The starting design was a 71-residue minibinder modelled against an archaeal secondary thiamine-phosphate synthase enzyme.

Target sequence: MKLKIETSKRIELIDITQEAQEEVRISGIQEGICIISARHTTAGIIINENESGLKEDILNLLERLVPPGAGYKHDRIDNNADAHLKAVLLGTSETLPVVQGKLELGTWQSIFFAEMDGPRQRTVNLTILKIA

Starting sequence: DNDEEEDAEIRAQIESMSVRRIERNGETYWHATVRFKDGDVALGQGGPDATAEEVLARMRRMLRRALRRQQ

Folding the sequences together gives this model.
């Protein structure tokens, strides 16, 4: 199934945990694997805590590691090399077990769609596979 | 007129809609979620200062654009 996300900032984290859990519930799969994949080179999927200070710290870390306009060669074409590199650092997919009809998440784990070059319309694929 | 016809076509494809308020450390933001009858889901987010109505209006524009381009 596809999750279509309207992003509103150049860089932001959007918590998609509830949407992913709902898809697992609808699938009826009790034991399996869920693959959550962004279909873009300038966006990522991460798992961490949905706490406002930590979300700011994550985005600030990415800005410090990959500042925009730092002489990147790709900026000769699209002027968004920082977004591509941030996506490389984050990764574009996450894989989670499905156990007893739910995503196997710890109490403080949320699934984030990470926008690095917004605002845009983005697509995340959710693929749920039964085991056994 | 075209917008009204497109809005009616979009509504015919919708299975459910929800708006959810999310609180974090004294700040509020909004998720608007639309489930389509084909199983796809659309998600929009409003910032701390956005109203639910503003989030839904943004979602309507996104859905209208998506309908025009799916075909």
């Amino acid at each position: 199934m596809k999750l279509k996300i309207e992003t509103s900032k150049r860089i932001e984290l959007i918590d998609i945990t509830q949407e992913a859990q709902e898809e697992v519930r609808i699938s009826g799969i009790q034991e399996g694997i869920c693959i959550i994949s962004a279909r873009h080179t300038t966006a990522g999927i991460i798992i961490n805590e949905n706490e406002s200070g930590l979300k700011e710290d994550i985005l600030n870390l990415l800005e410090r590691l990959v500042p925009p306009g730092a002489g990147y060669k790709h900026d000769r074409i699209d002027n968004n090399a920082d977004a591509h590199l941030k996506a490389v650092l984050l990764g574009t997919s996450e894989t989670l077990p499905v156990v007893q009809g739910k995503l196997e998440l710890g109490t403080w784990q949320s699934i984030f769609f990470a926008e690095m070059d917004g605002p845009r319309q983005r697509t995340v694929n959710l693929t749920i596979l039964k085991i056994a | 007129d075209n917008d009204e016809e497109e809005d009616a076509e979009i509504r015919a494809q919708i299975e459910s809609m929800s708006v959810r308020r999310i609180e974090r450390n004294g700040e509020t933001y909004w998720h608007a979620t639309v489930r389509f009858k084909d199983g796809d889901v659309a998600l929009g987010q409003g910032g701390p200062d956005a109203t639910a109505e503003e989030v839904l209006a943004r979602m309507r524009r996104m859905l209208r654009r998506a309908l025009r381009r799916q075909q």

Every structure and binding outcome described here came from computation rather than experiment.

The binder's third strand paired with the target's N-terminal strand, with Val41 and Leu43 making backbone hydrogen bonds to target Lys2, Lys4 and Glu6. Binder Arg20, Arg35 and Arg65 formed salt bridges with target Glu19, Glu23 and Glu6, respectively. Each candidate was made from the best design so far, called the parent.

## Candidate 1: N25G and Q45D

N25G with Q45D was predicted to be tolerated, ranking about level with the parent, which was kept. Binder Asn25, in a loop, had only grazed the target, whereas Gly25 made backbone hydrogen bonds to target Asn50 and Ser52. On the third strand, binder Asp45 lay against target Ile14 as glutamine had. The new bonds brought no net gain.

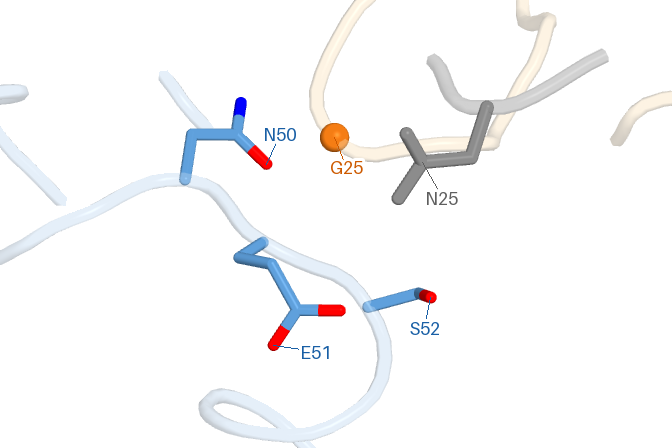
N25G near target Asn50, Glu51 and Ser52, with the old binder laid onto the new pose (old side chain gray, new orange, target residues blue). Here and below, any dashes link polar atoms that lie close in one sampled model; a bond that most other predictions lack is treated as absent in the text.

## Candidate 2: R24M and Y29A

Computed binding went down with R24M and Y29A. Binder Tyr29, on the second strand, had hydrogen-bonded to target Asn50, which binder Arg24 brushed from the first strand. The candidate could not be placed reliably, so loss of that bond is only a possible cause.

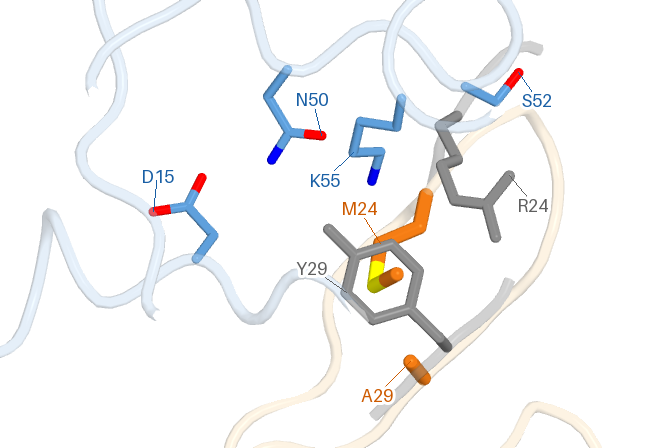
R24M and Y29A with target Asp15, Asn50, Ser52 and Lys55.

## Candidate 3: Q45W and R58Y

The Q45W and R58Y candidate scored below the parent. Binder Gln45 had rested on target Ile14, and binder Arg58, on the second helix, had lightly touched target Ser8. No dependable pose emerged, perhaps because the aromatic rings were hard to accommodate.

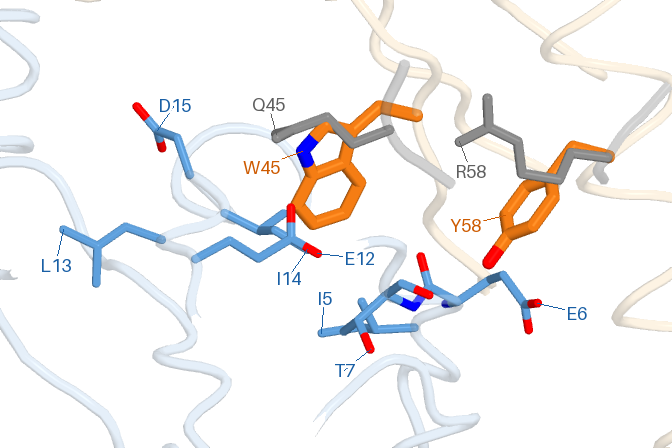
Q45W and R58Y laid onto the parent's pose, near target Glu6, Glu12 and Ile14.

## Candidate 4: N25G and M62F

Predicted affinity increased with N25G and M62F, and this candidate became the parent. On the second helix, binder Met62 had packed against target Glu6, while Phe62 covered target Lys4, Ile5, Glu6 and Gln121. Binder Gly25 bonded to the backbone of target Ser52, and binder Arg24 gained a hydrogen bond to target Ser110. The ring's broader packing plausibly helped, although neither swap was tested alone.

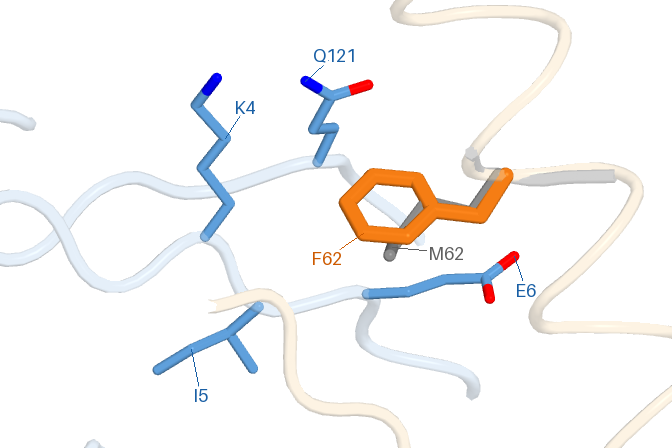
M62F with target Lys4, Ile5, Glu6 and Gln121.

## Candidate 5: R24K and Q45D

Combining R24K with Q45D gave a candidate that ranked lower. Binder Lys24 preserved the arginine's contacts, including a salt bridge to target Asp15. Binder Asp45 still met target Ile14 but sat close to target Glu12. Repulsion between the acids may have contributed, though Q45D had been tolerated in candidate 1, so any penalty seemed to depend on context.

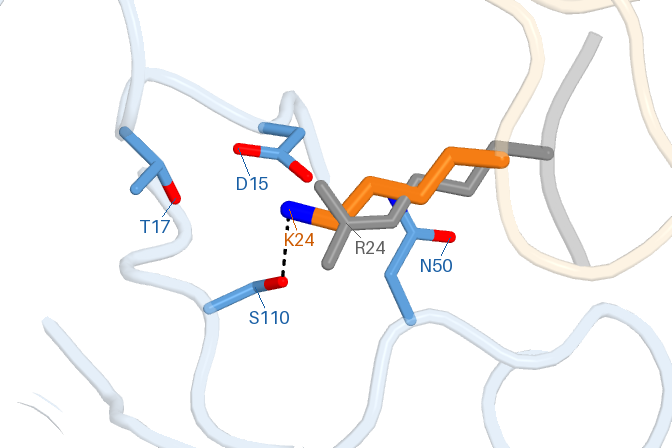
R24K with target Asp15, Thr17, Asn50 and Ser110.

## Candidate 6: H31K and R69Q

H31K and R69Q left computed binding about unchanged, and the parent stayed. On the second strand, binder Lys31 replaced the histidine's glancing contacts with a salt bridge to target Glu19 and a hydrogen bond to the target's Asp15 backbone. However, binder position 69 lost its hydrogen bond to target Gln121, and binder Tyr29 and Thr33 lost theirs to target Asn50 and Glu19. Gains and losses may have cancelled.

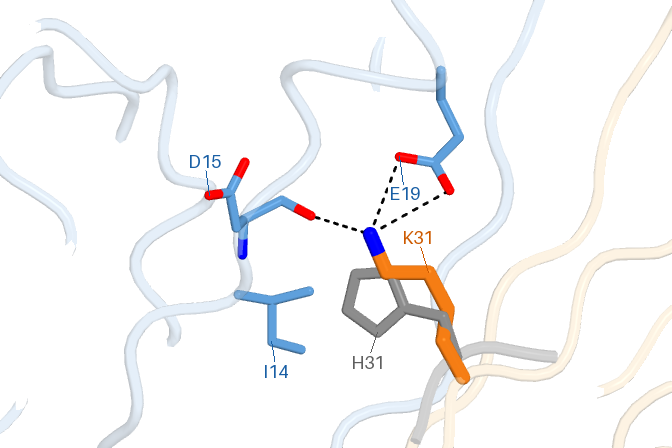
H31K with target Ile14, Asp15 and Glu19.

## Candidate 7: E27L and L43I

E27L with L43I was predicted to be severely damaging. Binder Glu27, on the second strand, had formed a salt bridge with target Lys55, which leucine cannot make. Binder Leu43 belonged to the strand pairing, where isoleucine's branching next to the backbone could alter packing. Without a trustworthy pose, neither explanation could be checked.

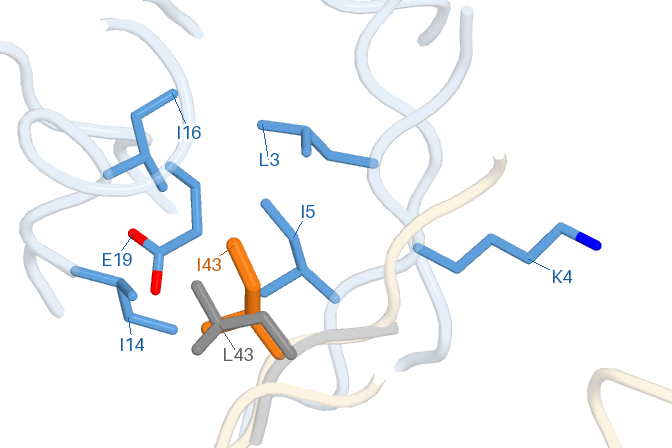
L43I with target Leu3, Lys4, Ile5 and Glu19.

## Candidate 8: V41F and F62S

Predicted affinity decreased sharply with V41F and F62S, and the binding position became uncertain. Binder Val41 had fitted against target Met1 and Leu3, where phenylalanine may be too large. Serine at binder position 62 would also give up the ring's broad contact with the target strand.

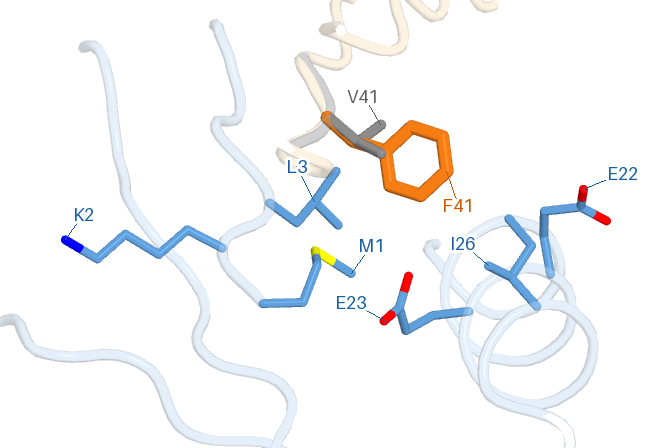
V41F with target Met1, Leu3, Glu23 and Ile26.

## Candidate 9: E27L and F62I

With E27L and F62I, the candidate scored far below the parent and had no reliable placement. The swaps removed the acid that paired with target Lys55 and the ring that lay across target Lys4 to Glu6. Both candidates carrying E27L fared badly, but each also altered another interface residue.

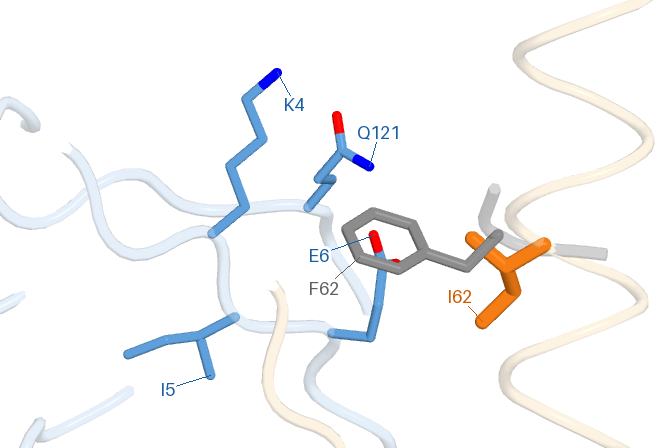
F62I with target Lys4, Ile5, Glu6 and Gln121.

## Candidate 10: R24D and R58F

R24D and R58F sent computed binding down steeply. Binder Arg24 had paired with target Asp15, so aspartate there would probably turn attraction into repulsion. Binder Arg58 had only skimmed target Glu6 and Ser8, though its charge may also have mattered. No convincing complex was obtained.

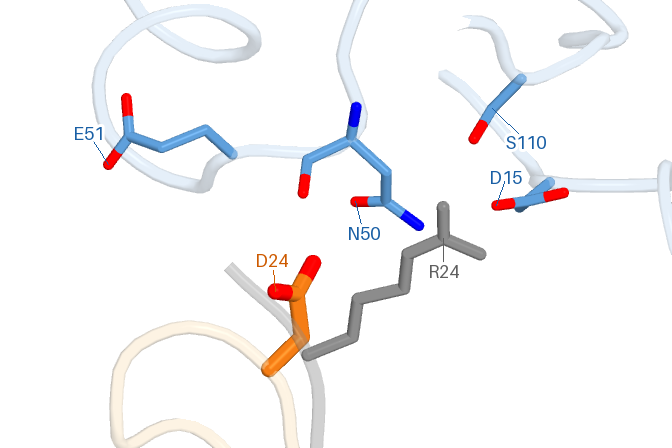
R24D with target Asp15, Asn50, Glu51 and Ser110.

## Candidate 11: R35W and R69H

The candidate carrying R35W and R69H ranked lower, and its pose was unresolved. Tryptophan could not reproduce the salt bridge from binder Arg35, on the second strand, to target Glu23. Histidine may have been too short to keep binder Arg69's hydrogen bond to target Gln121.

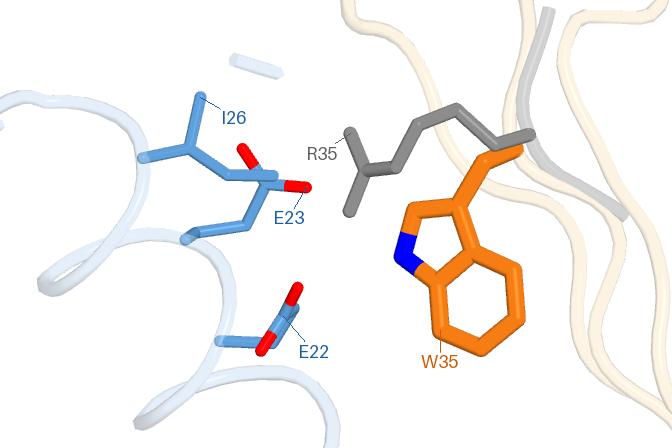
R35W with target Glu22, Glu23 and Ile26.

## Candidate 12: A42S and G44L

Together, A42S and G44L were predicted to be advantageous, and both third-strand swaps were carried forward. Binder Leu44 packed against target Glu6, which glycine had hardly reached, and binder Leu43 gained contact with target Ile5. Binder Ser42, like alanine, only grazed target Lys4. Added packing from leucine is the likelier explanation, but it was not isolated.

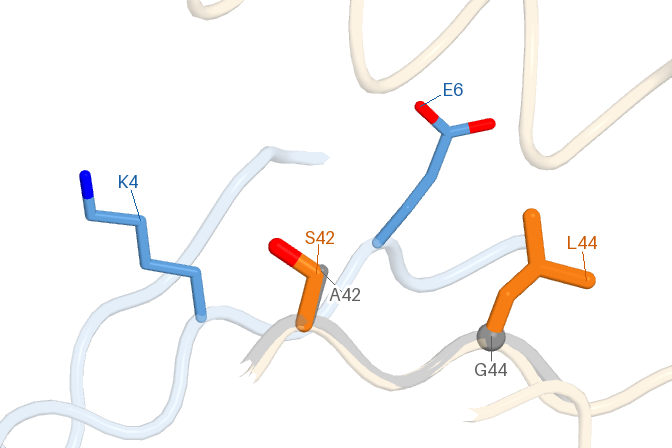
G44L and A42S with target Lys4 and Glu6.

## Candidate 13: S42W and R65W

Predicted affinity decreased with S42W and R65W. Binder Trp42 gained packing against target Lys4, but on the second helix Trp65 traded the arginine's salt bridge with target Glu6 for contact with target Gln121. Binder Phe62 also lost its packing with target Lys4, and binder Arg69 its bond to target Gln121. These losses apparently outweighed the new aromatic contacts.

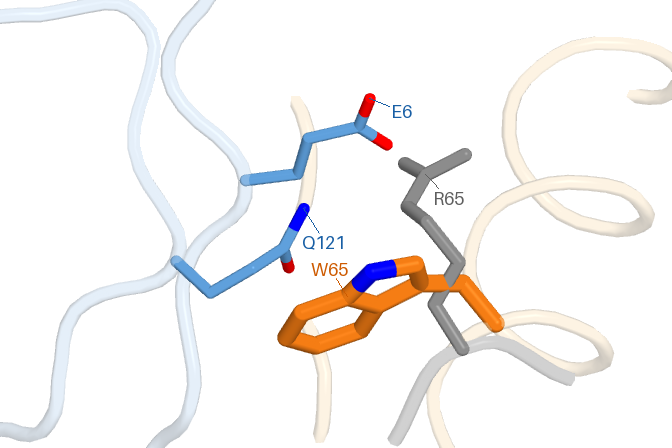
R65W with target Glu6 and Gln121.

## Candidate 14: H31L and D40E

H31L with D40E scored below the parent. Binder Leu31 remained marginal to the interface and no longer brushed target Glu19. On the third strand, binder Glu40 formed a salt bridge with target Lys4 but lacked the aspartate's hydrogen bond to the target's Lys2 backbone. The shorter acid may fit better, or position 31 may prefer a polar residue.

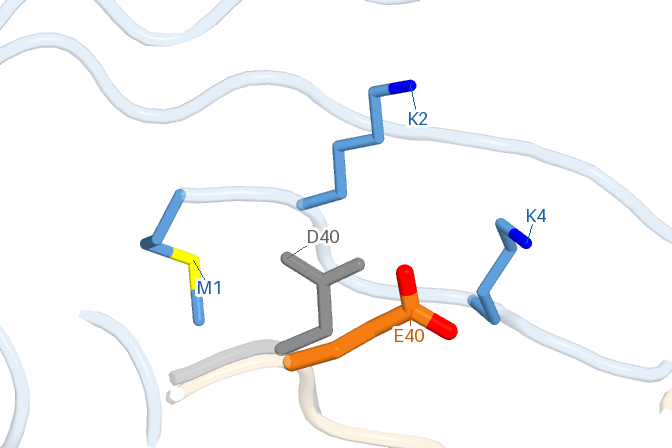
D40E with target Met1, Lys2 and Lys4.

## Candidate 15: R24K and S42Y

Computed binding went up with R24K and S42Y, making this the new parent. Where serine had made little contact, binder Tyr42 both packed against target Lys4 and hydrogen-bonded to it. Binder Lys24 kept the salt bridge to target Asp15 but not the bond to target Ser110. Binder Asp40 and Gln45 lost packing with target Lys2 and Ile14. Tyrosine's ring and hydroxyl suit lysine's long chain and polar tip, which may explain the pair's net gain.

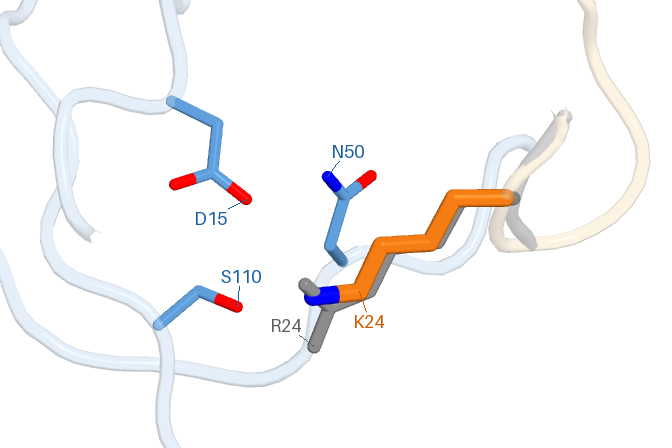
R24K with target Asp15, Asn50 and Ser110.

## Candidate 16: L43M and R69Q

L43M and R69Q were predicted to be tolerated without clear benefit, so the parent was retained. Binder Met43 kept the leucine's backbone bonds and packing and also reached target Ile16. Binder Gln69 made only faint contact with target Gln121, as arginine had in this parent.

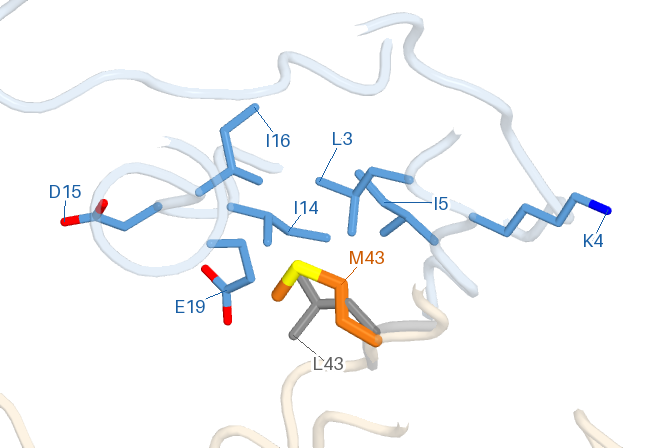
L43M with target Leu3, Ile5, Ile16 and Glu19.

## The final design

Candidate 15 was the best overall, ranking far higher than the start, with a confidently predicted interface. Relative to the start, it carried R24K, N25G, A42Y, G44L and M62F.

Final sequence: DNDEEEDAEIRAQIESMSVRRIEKGGETYWHATVRFKDGDVYLLQGGPDATAEEVLARMRRFLRRALRRQQ

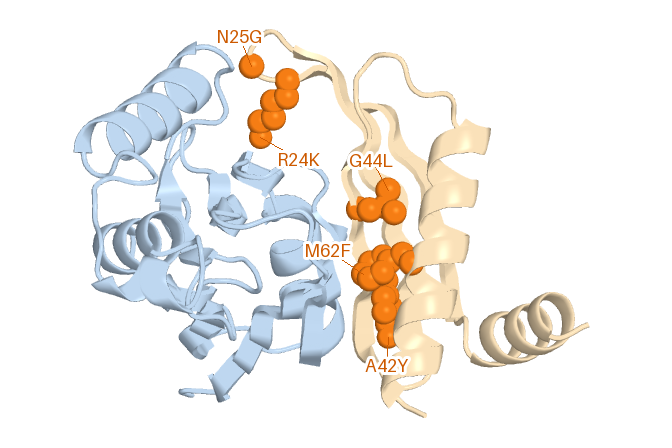
The final complex, with the target pale blue, the binder pale orange and side chains that differ from the start as orange spheres.

The predictions favored a binder that pairs with the target's N-terminal strand through Val41 and a leucine or methionine at position 43. Around that pairing, they favored binder Tyr42, Leu44 and Phe62, which covered target Lys4 to Glu6. At the other contact patch, the best design used binder Gly25 and Tyr29 to hydrogen-bond to target Ser52 and Asn50.

They also favored complementary charges: basic residues at binder positions 20, 24, 35, 58 and 65 facing target Glu19, Asp15, Glu23 and Glu6, and acids at binder positions 27 and 40 facing target Lys55 and Lys4. Because swaps came in pairs, individual preferences remain inferences. With that limit, the predictions argued against replacing salt-bridging residues with hydrophobic ones, placing an acid at binder position 24, enlarging Val41, using isoleucine at 43 or removing the ring at 62.